The starting design is an 86-residue minibinder set against phosphoribosyl-AMP cyclohydrolase from Candidatus Hodgkinia cicadicola.

Target sequence, possibly a single domain of the enzyme: MNNLELNCLDLIPVIVIDFYSKEVVMFAYTNELCLRLTLITKFCHYYNCVDQSIWLKGWEGGDLHLVQEIYTDCNSNCLIFSILILQTGLVCHTERPSCFYKLLK

Starting binder: GKYSHIKVSDDFIRTTQDVLDIKIEKLELLSEEQIEKVKEKARAVGYEVENNLLTKKGVRREIIDFIFFIEEVVIEQEEEEAAANN

The binder's first strand pairs with the target's strand around I70 and T72. Its second helix lies across a largely hydrophobic face that includes target L37, F43, L56 and W59, while binder loops reach target L39 through K42 and the tail at K105. All structures and outcomes here are computed, not measured in an assay. Each trial makes one mutation in the baseline, the best design up to that point.

The predicted binding outcome for F68I, compared with the baseline, is a loss. In the binder's second helix, F68 rests against target L56 and W59, whereas isoleucine only grazes L56. The binder shifts, trading contacts elsewhere. The smaller side chain probably cannot cover the tryptophan as an aromatic ring does.

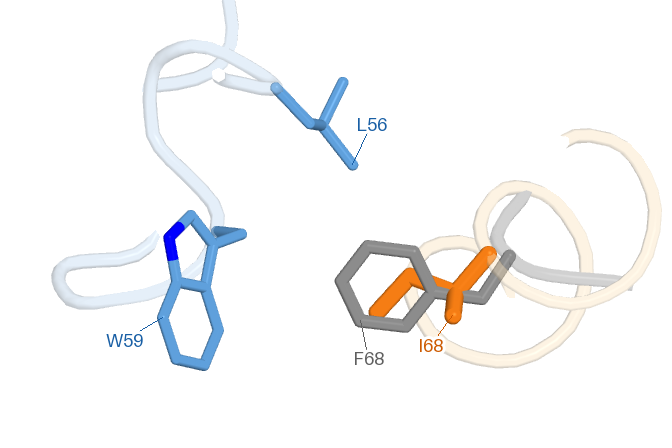
F68I beside target L56 and W59, with the old side chain gray, the new one orange and target residues blue. Each close-up shows one of several predicted models, with close polar atoms joined by dashes; the text follows the consensus of the predictions, so the two can differ.

For D11E, the model expects binding to fall sharply. Binder loop residue D11 forms a salt bridge with target K105, and with glutamate the binder has no reliable placement. The charge is unchanged, so the extra length may be what disturbs this loop.

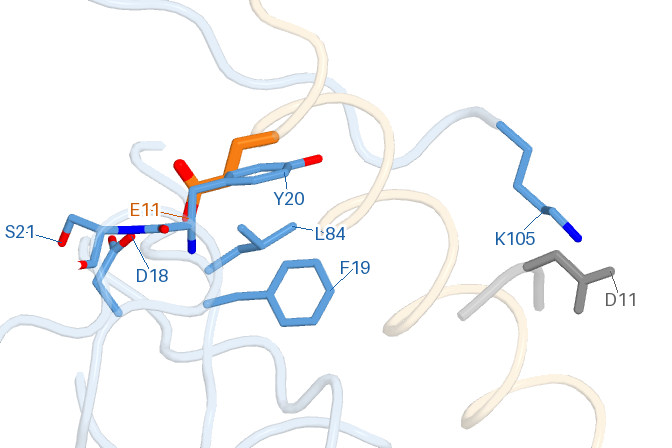
D11E laid onto the baseline pose, near target Y20, L84 and K105.

The forecast for E78K is a setback. In the second helix, binder E78 brushes target L33 and R36, and lysine keeps only the slight contact with L33. Placing a positive charge near the arginine plausibly turns a weak attraction into repulsion.

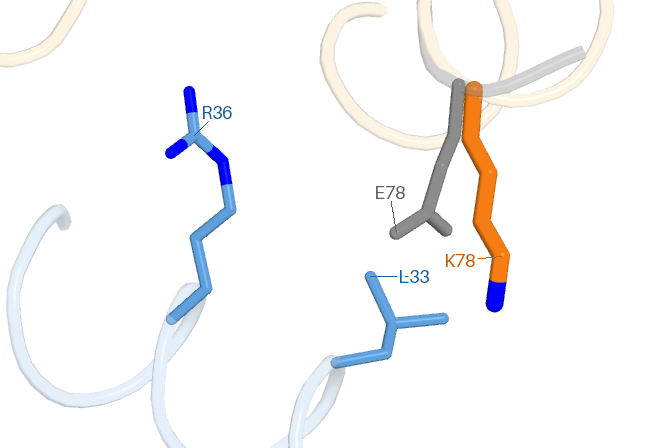
E78K with target L33 and R36.

Variant Y3A is modelled as a severely compromised binder. Y3, in the binder's first strand, lies against target T72 and D73. With alanine, no dependable complex emerges, suggesting that the ring helps hold the paired strands together.

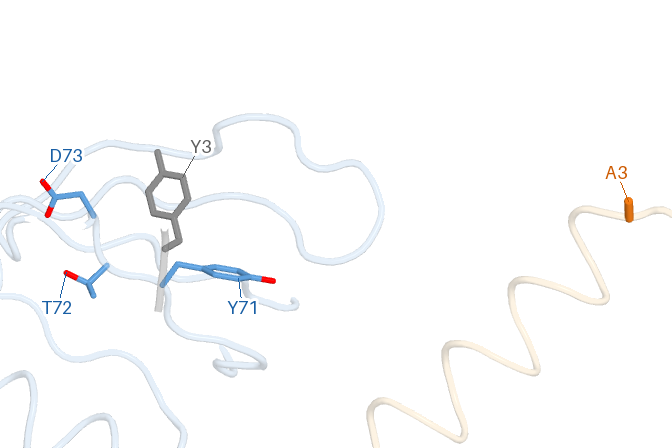
Y3A laid onto the baseline pose, beside target Y71, T72 and D73.

Against the baseline, the computed outcome for S9T is a large loss. Binder loop residue S9 only skims target K42, yet threonine leaves the docking uncertain. So slight a contact does not explain the result.

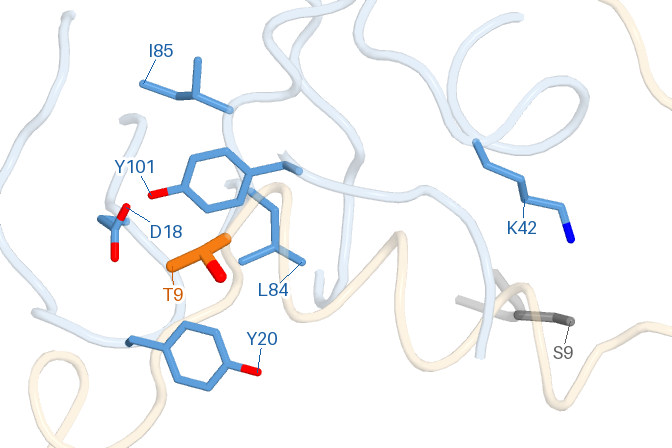
S9T laid onto the baseline pose, near target Y20, K42 and L84.

With E71T, binding is expected to drop steeply. From the second helix, binder E71 leans on target L37 and hydrogen-bonds to H45. The variant finds no convincing position. Threonine is probably too short to reach the histidine, and its branching near the backbone also suits helices poorly.

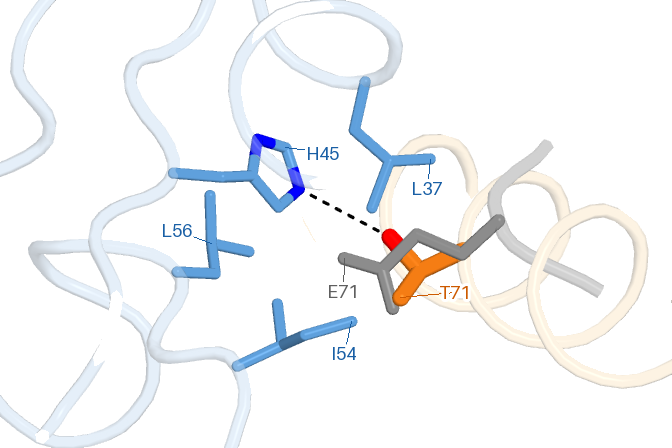
E71T with target L37, H45, I54 and L56.

In summary, I67P is a major predicted setback. Binder I67 nestles among target T41, F43 and L56, and with proline the model cannot settle on a complex. Proline lacks a backbone amide hydrogen, so it likely distorts the second helix as well as giving up hydrophobic contact.

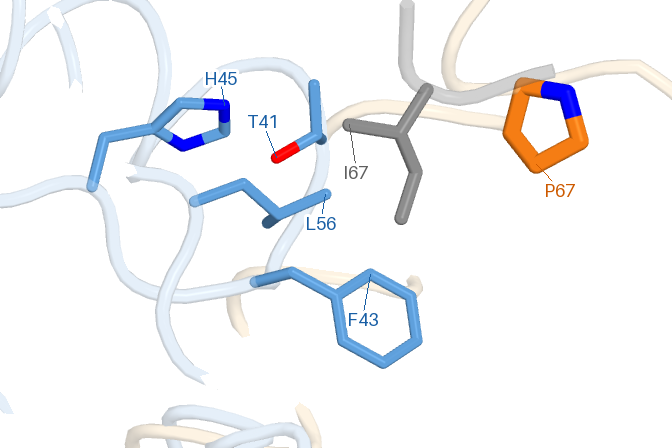
I67P laid onto the baseline pose, among target T41, F43, H45 and L56.

Variant L30E behaves in the model as a weaker binder. Binder loop residue L30 sits against target I40, while glutamate instead forms a salt bridge with target R36. The pose moves, and binder L29 loses target L39. The new charge pair apparently does not repay the lost nonpolar contacts.

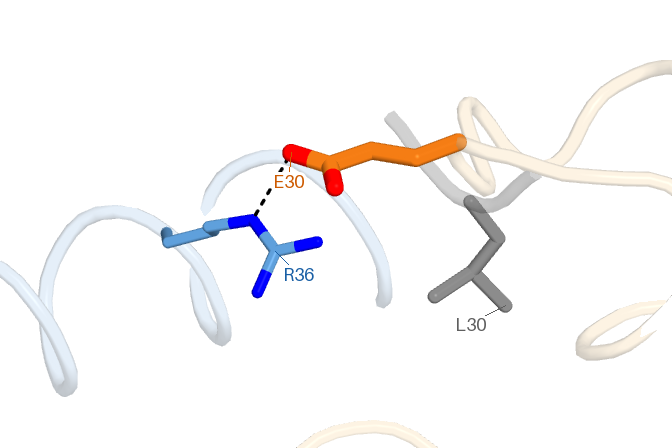
L30E and target R36, with the baseline binder laid onto the new pose.

For L29K, the predicted outcome relative to the baseline is a heavy loss. In the same binder loop, L29 covers target L39 and I40. Lysine yields no trustworthy pose, probably because its charge is a poor match for this greasy patch.

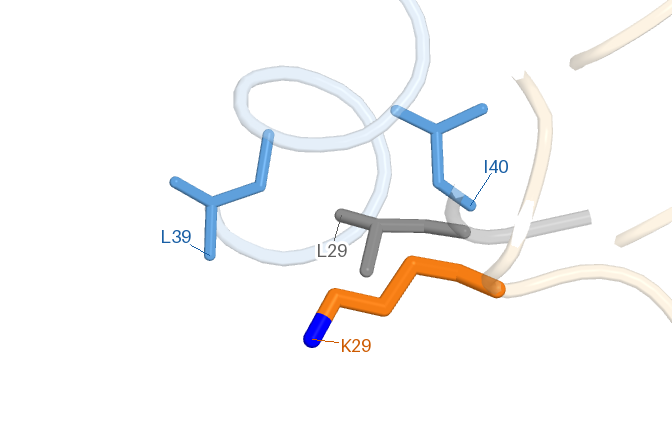
L29K with target L39 and I40.

The model expects F12M to lower binding. Binder loop residue F12 presses against target T41 and K42, but methionine only brushes Y20 and L84. The binder repositions, gaining some contacts while its Y3 loses target T72. The cost may come from this rearrangement more than from losing the ring itself.

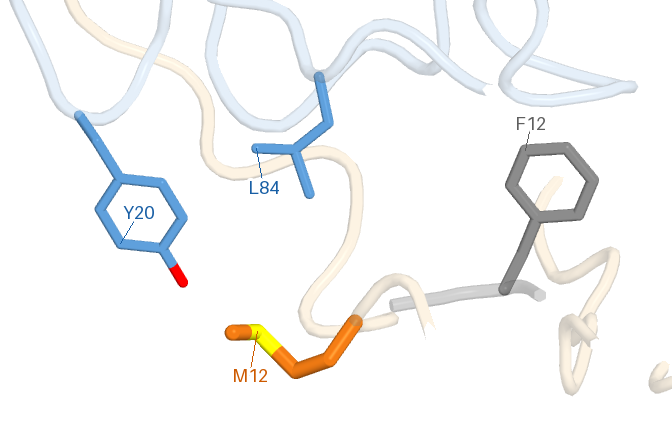
F12M near target Y20 and L84, with the baseline binder laid onto the new pose.

I6N amounts to a severe computed setback. In the first strand, binder I6 makes a backbone hydrogen bond with target I70, and with asparagine the docking becomes unreliable. Asparagine could form the same bond, but it favors strands much less than isoleucine, which may undermine the pairing.

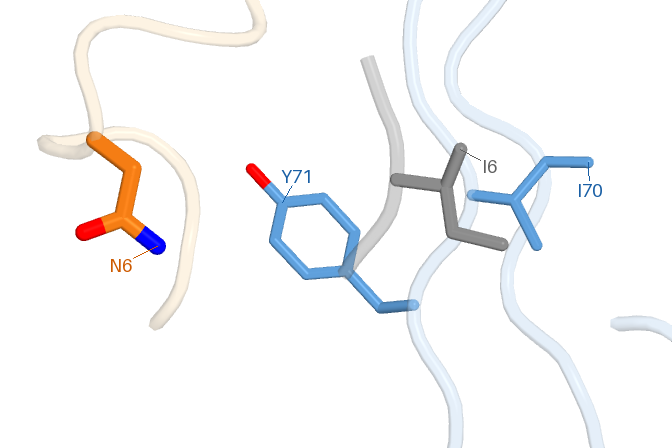
I6N laid onto the baseline pose, beside target I70 and Y71.

Variant T16F comes out as a much poorer binder in the prediction. Binder loop residue T16 has no lasting contact with the target, yet phenylalanine leaves the complex ill defined. No lost contact accounts for this, though the bulky ring may disrupt the loop.

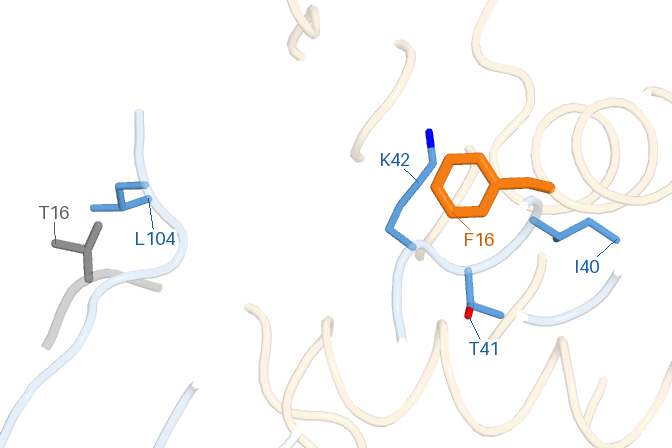
T16F laid onto the baseline pose, near target I40, T41, K42 and L104.

The modelled outcome for T15Y, set against the baseline, is a large loss. Binder T15, in the same loop, also lacks a consistent target partner, and the tyrosine variant cannot be placed reliably. Again the contacts offer no explanation, although bulk is a possibility.

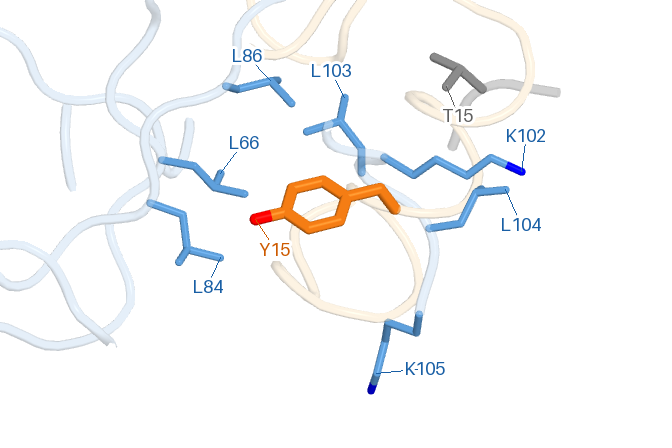
T15Y laid onto the baseline pose, near target L66, L84, L86 and L103.

For E71Q, the model expects binding to rise greatly. Like glutamate, glutamine at this helix position touches target L37 and hydrogen-bonds to H45. The pose shifts: binder V8, S9 and I22 gain contacts with target I70, K42 and F43, respectively, while binder K2 loses its backbone bond to target C74 and binder F12 leaves target T41. Glutamine keeps the reach that threonine lacks and sheds a charge that may be costly beside hydrophobic residues. E71Q joins the baseline.

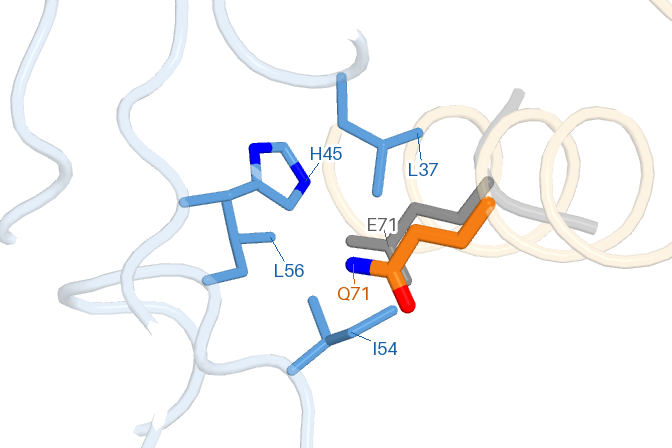
E71Q with target L37, H45, I54 and L56.

The forecast for K26N is an improvement. Binder loop residue K26 rests on target L39, whereas asparagine hydrogen-bonds to that residue's backbone and touches I40. Binder I24 now meets target T41, and binder E25 gains a backbone bond to target I40, though a few other contacts lapse. The short amide seems to fasten the loop along the target's backbone. K26N is carried forward alongside E71Q.

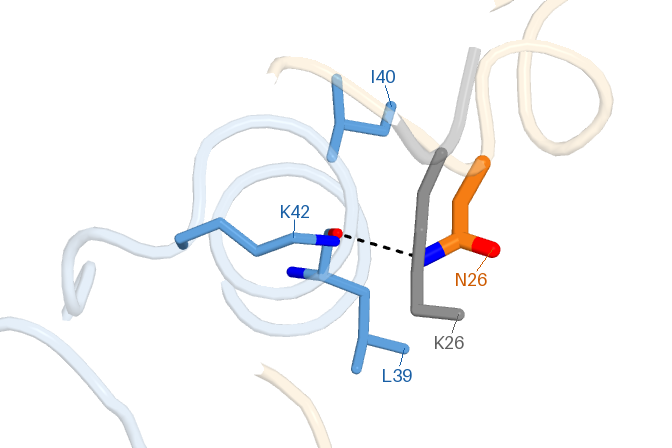
K26N with target L39, I40 and K42.

Variant I63Y is modelled as a compromised binder. In this baseline, I63 of the second helix only grazes target F43, and tyrosine finds no stable partner. Nearby, binder R60 loses its hydrogen bonds to the backbone of target G62 and Q87 and its contact with L86. Those losses probably outweigh the hydrophobic contacts gained elsewhere.

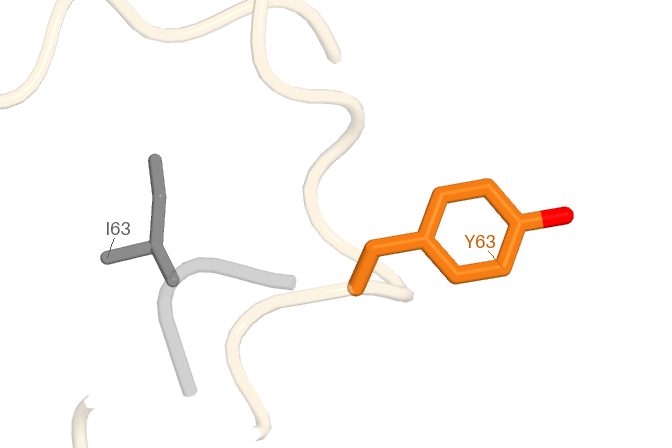
I63Y with the baseline binder laid onto the new pose and no target residue near enough to be drawn.

The predicted outcome for T16P, compared with the baseline, is a wash. Neither threonine nor proline keeps contact with the target. This loop position may accept a compact residue more readily than a large ring, although phenylalanine was tried in an earlier baseline. The mutation is not kept.

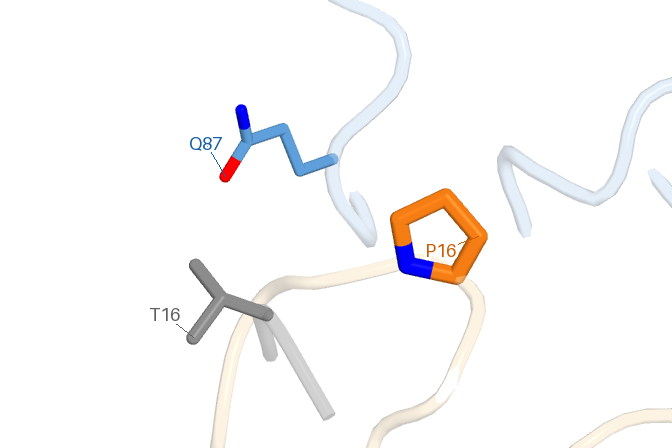
T16P and target Q87, with the baseline binder laid onto the new pose.

With E25G, binding is expected to fall a long way. Binder loop residue E25 makes a backbone hydrogen bond with target I40 and lies along K42, forming a salt bridge with it. Glycine loses all of this and merely skims target L39 and I40. Its flexibility likely loosens the loop too, and new contacts along the second helix do not compensate.

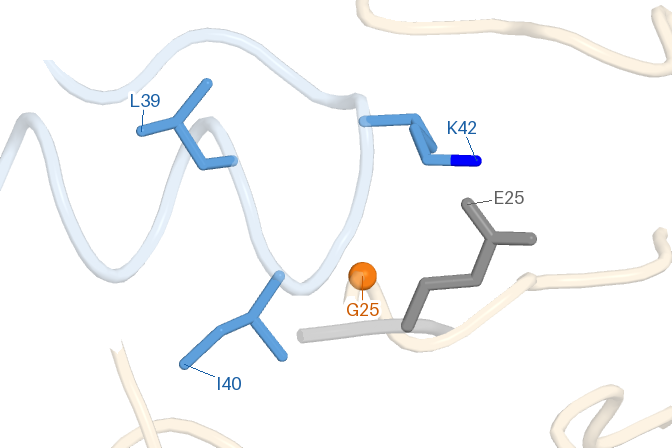
E25G with target L39, I40 and K42.

The computed verdict on F12V is a neutral change. By now binder F12 touches target L84, and valine touches target Y20 instead. One nonpolar contact appears to replace another, so the ring seems dispensable in this pose, despite methionine's cost in the earlier one. The baseline keeps F12.

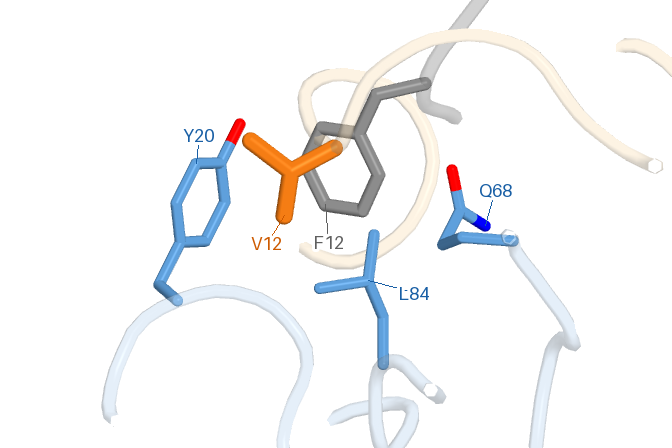
F12V with target Y20, Q68 and L84.

The best design overall carries E71Q and K26N. It is predicted to bind far better than the start, with a confidently modelled interface.

Final binder: GKYSHIKVSDDFIRTTQDVLDIKIENLELLSEEQIEKVKEKARAVGYEVENNLLTKKGVRREIIDFIFFIQEVVIEQEEEEAAANN

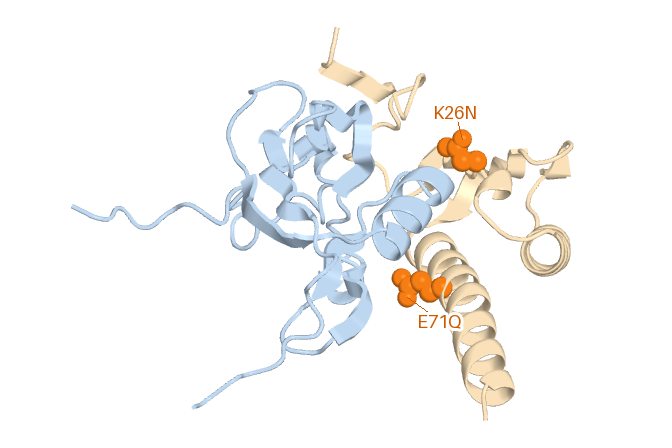
The final complex, with the target pale blue, the binder pale orange and the side chains that differ from the start as orange spheres.

For this target, the predictions favor a binder that holds on in three places. The first is strand pairing, in which binder S4, I6 and V8 bond to the backbone of target T72, I70 and Q68, apparently helped by a strand-forming side chain at position 6 and a large one at position 3. The second is a hydrophobic helix face, with binder I64 and aromatic F68 on target W59, and I67 among target T41, F43 and L56. A long, neutral hydrogen-bonding residue at binder position 71 suits target H45, while binder R60 reaches the backbone of target G62 and Q87. The third is the loop along target L39 through K42, which favors a short amide at binder position 26, glutamate at 25 to pair with target K42, and leucines at 29 and 30 over the nonpolar patch.

The predictions disfavor charges on that patch, lysine near target R36, proline within the binding helix, glycine at binder position 25, and large aromatics at 15, 16 or 63. Even the conservative mutations S9T and D11E are costly in the starting design, so neither chemical similarity nor sparse contact makes a position safe to change.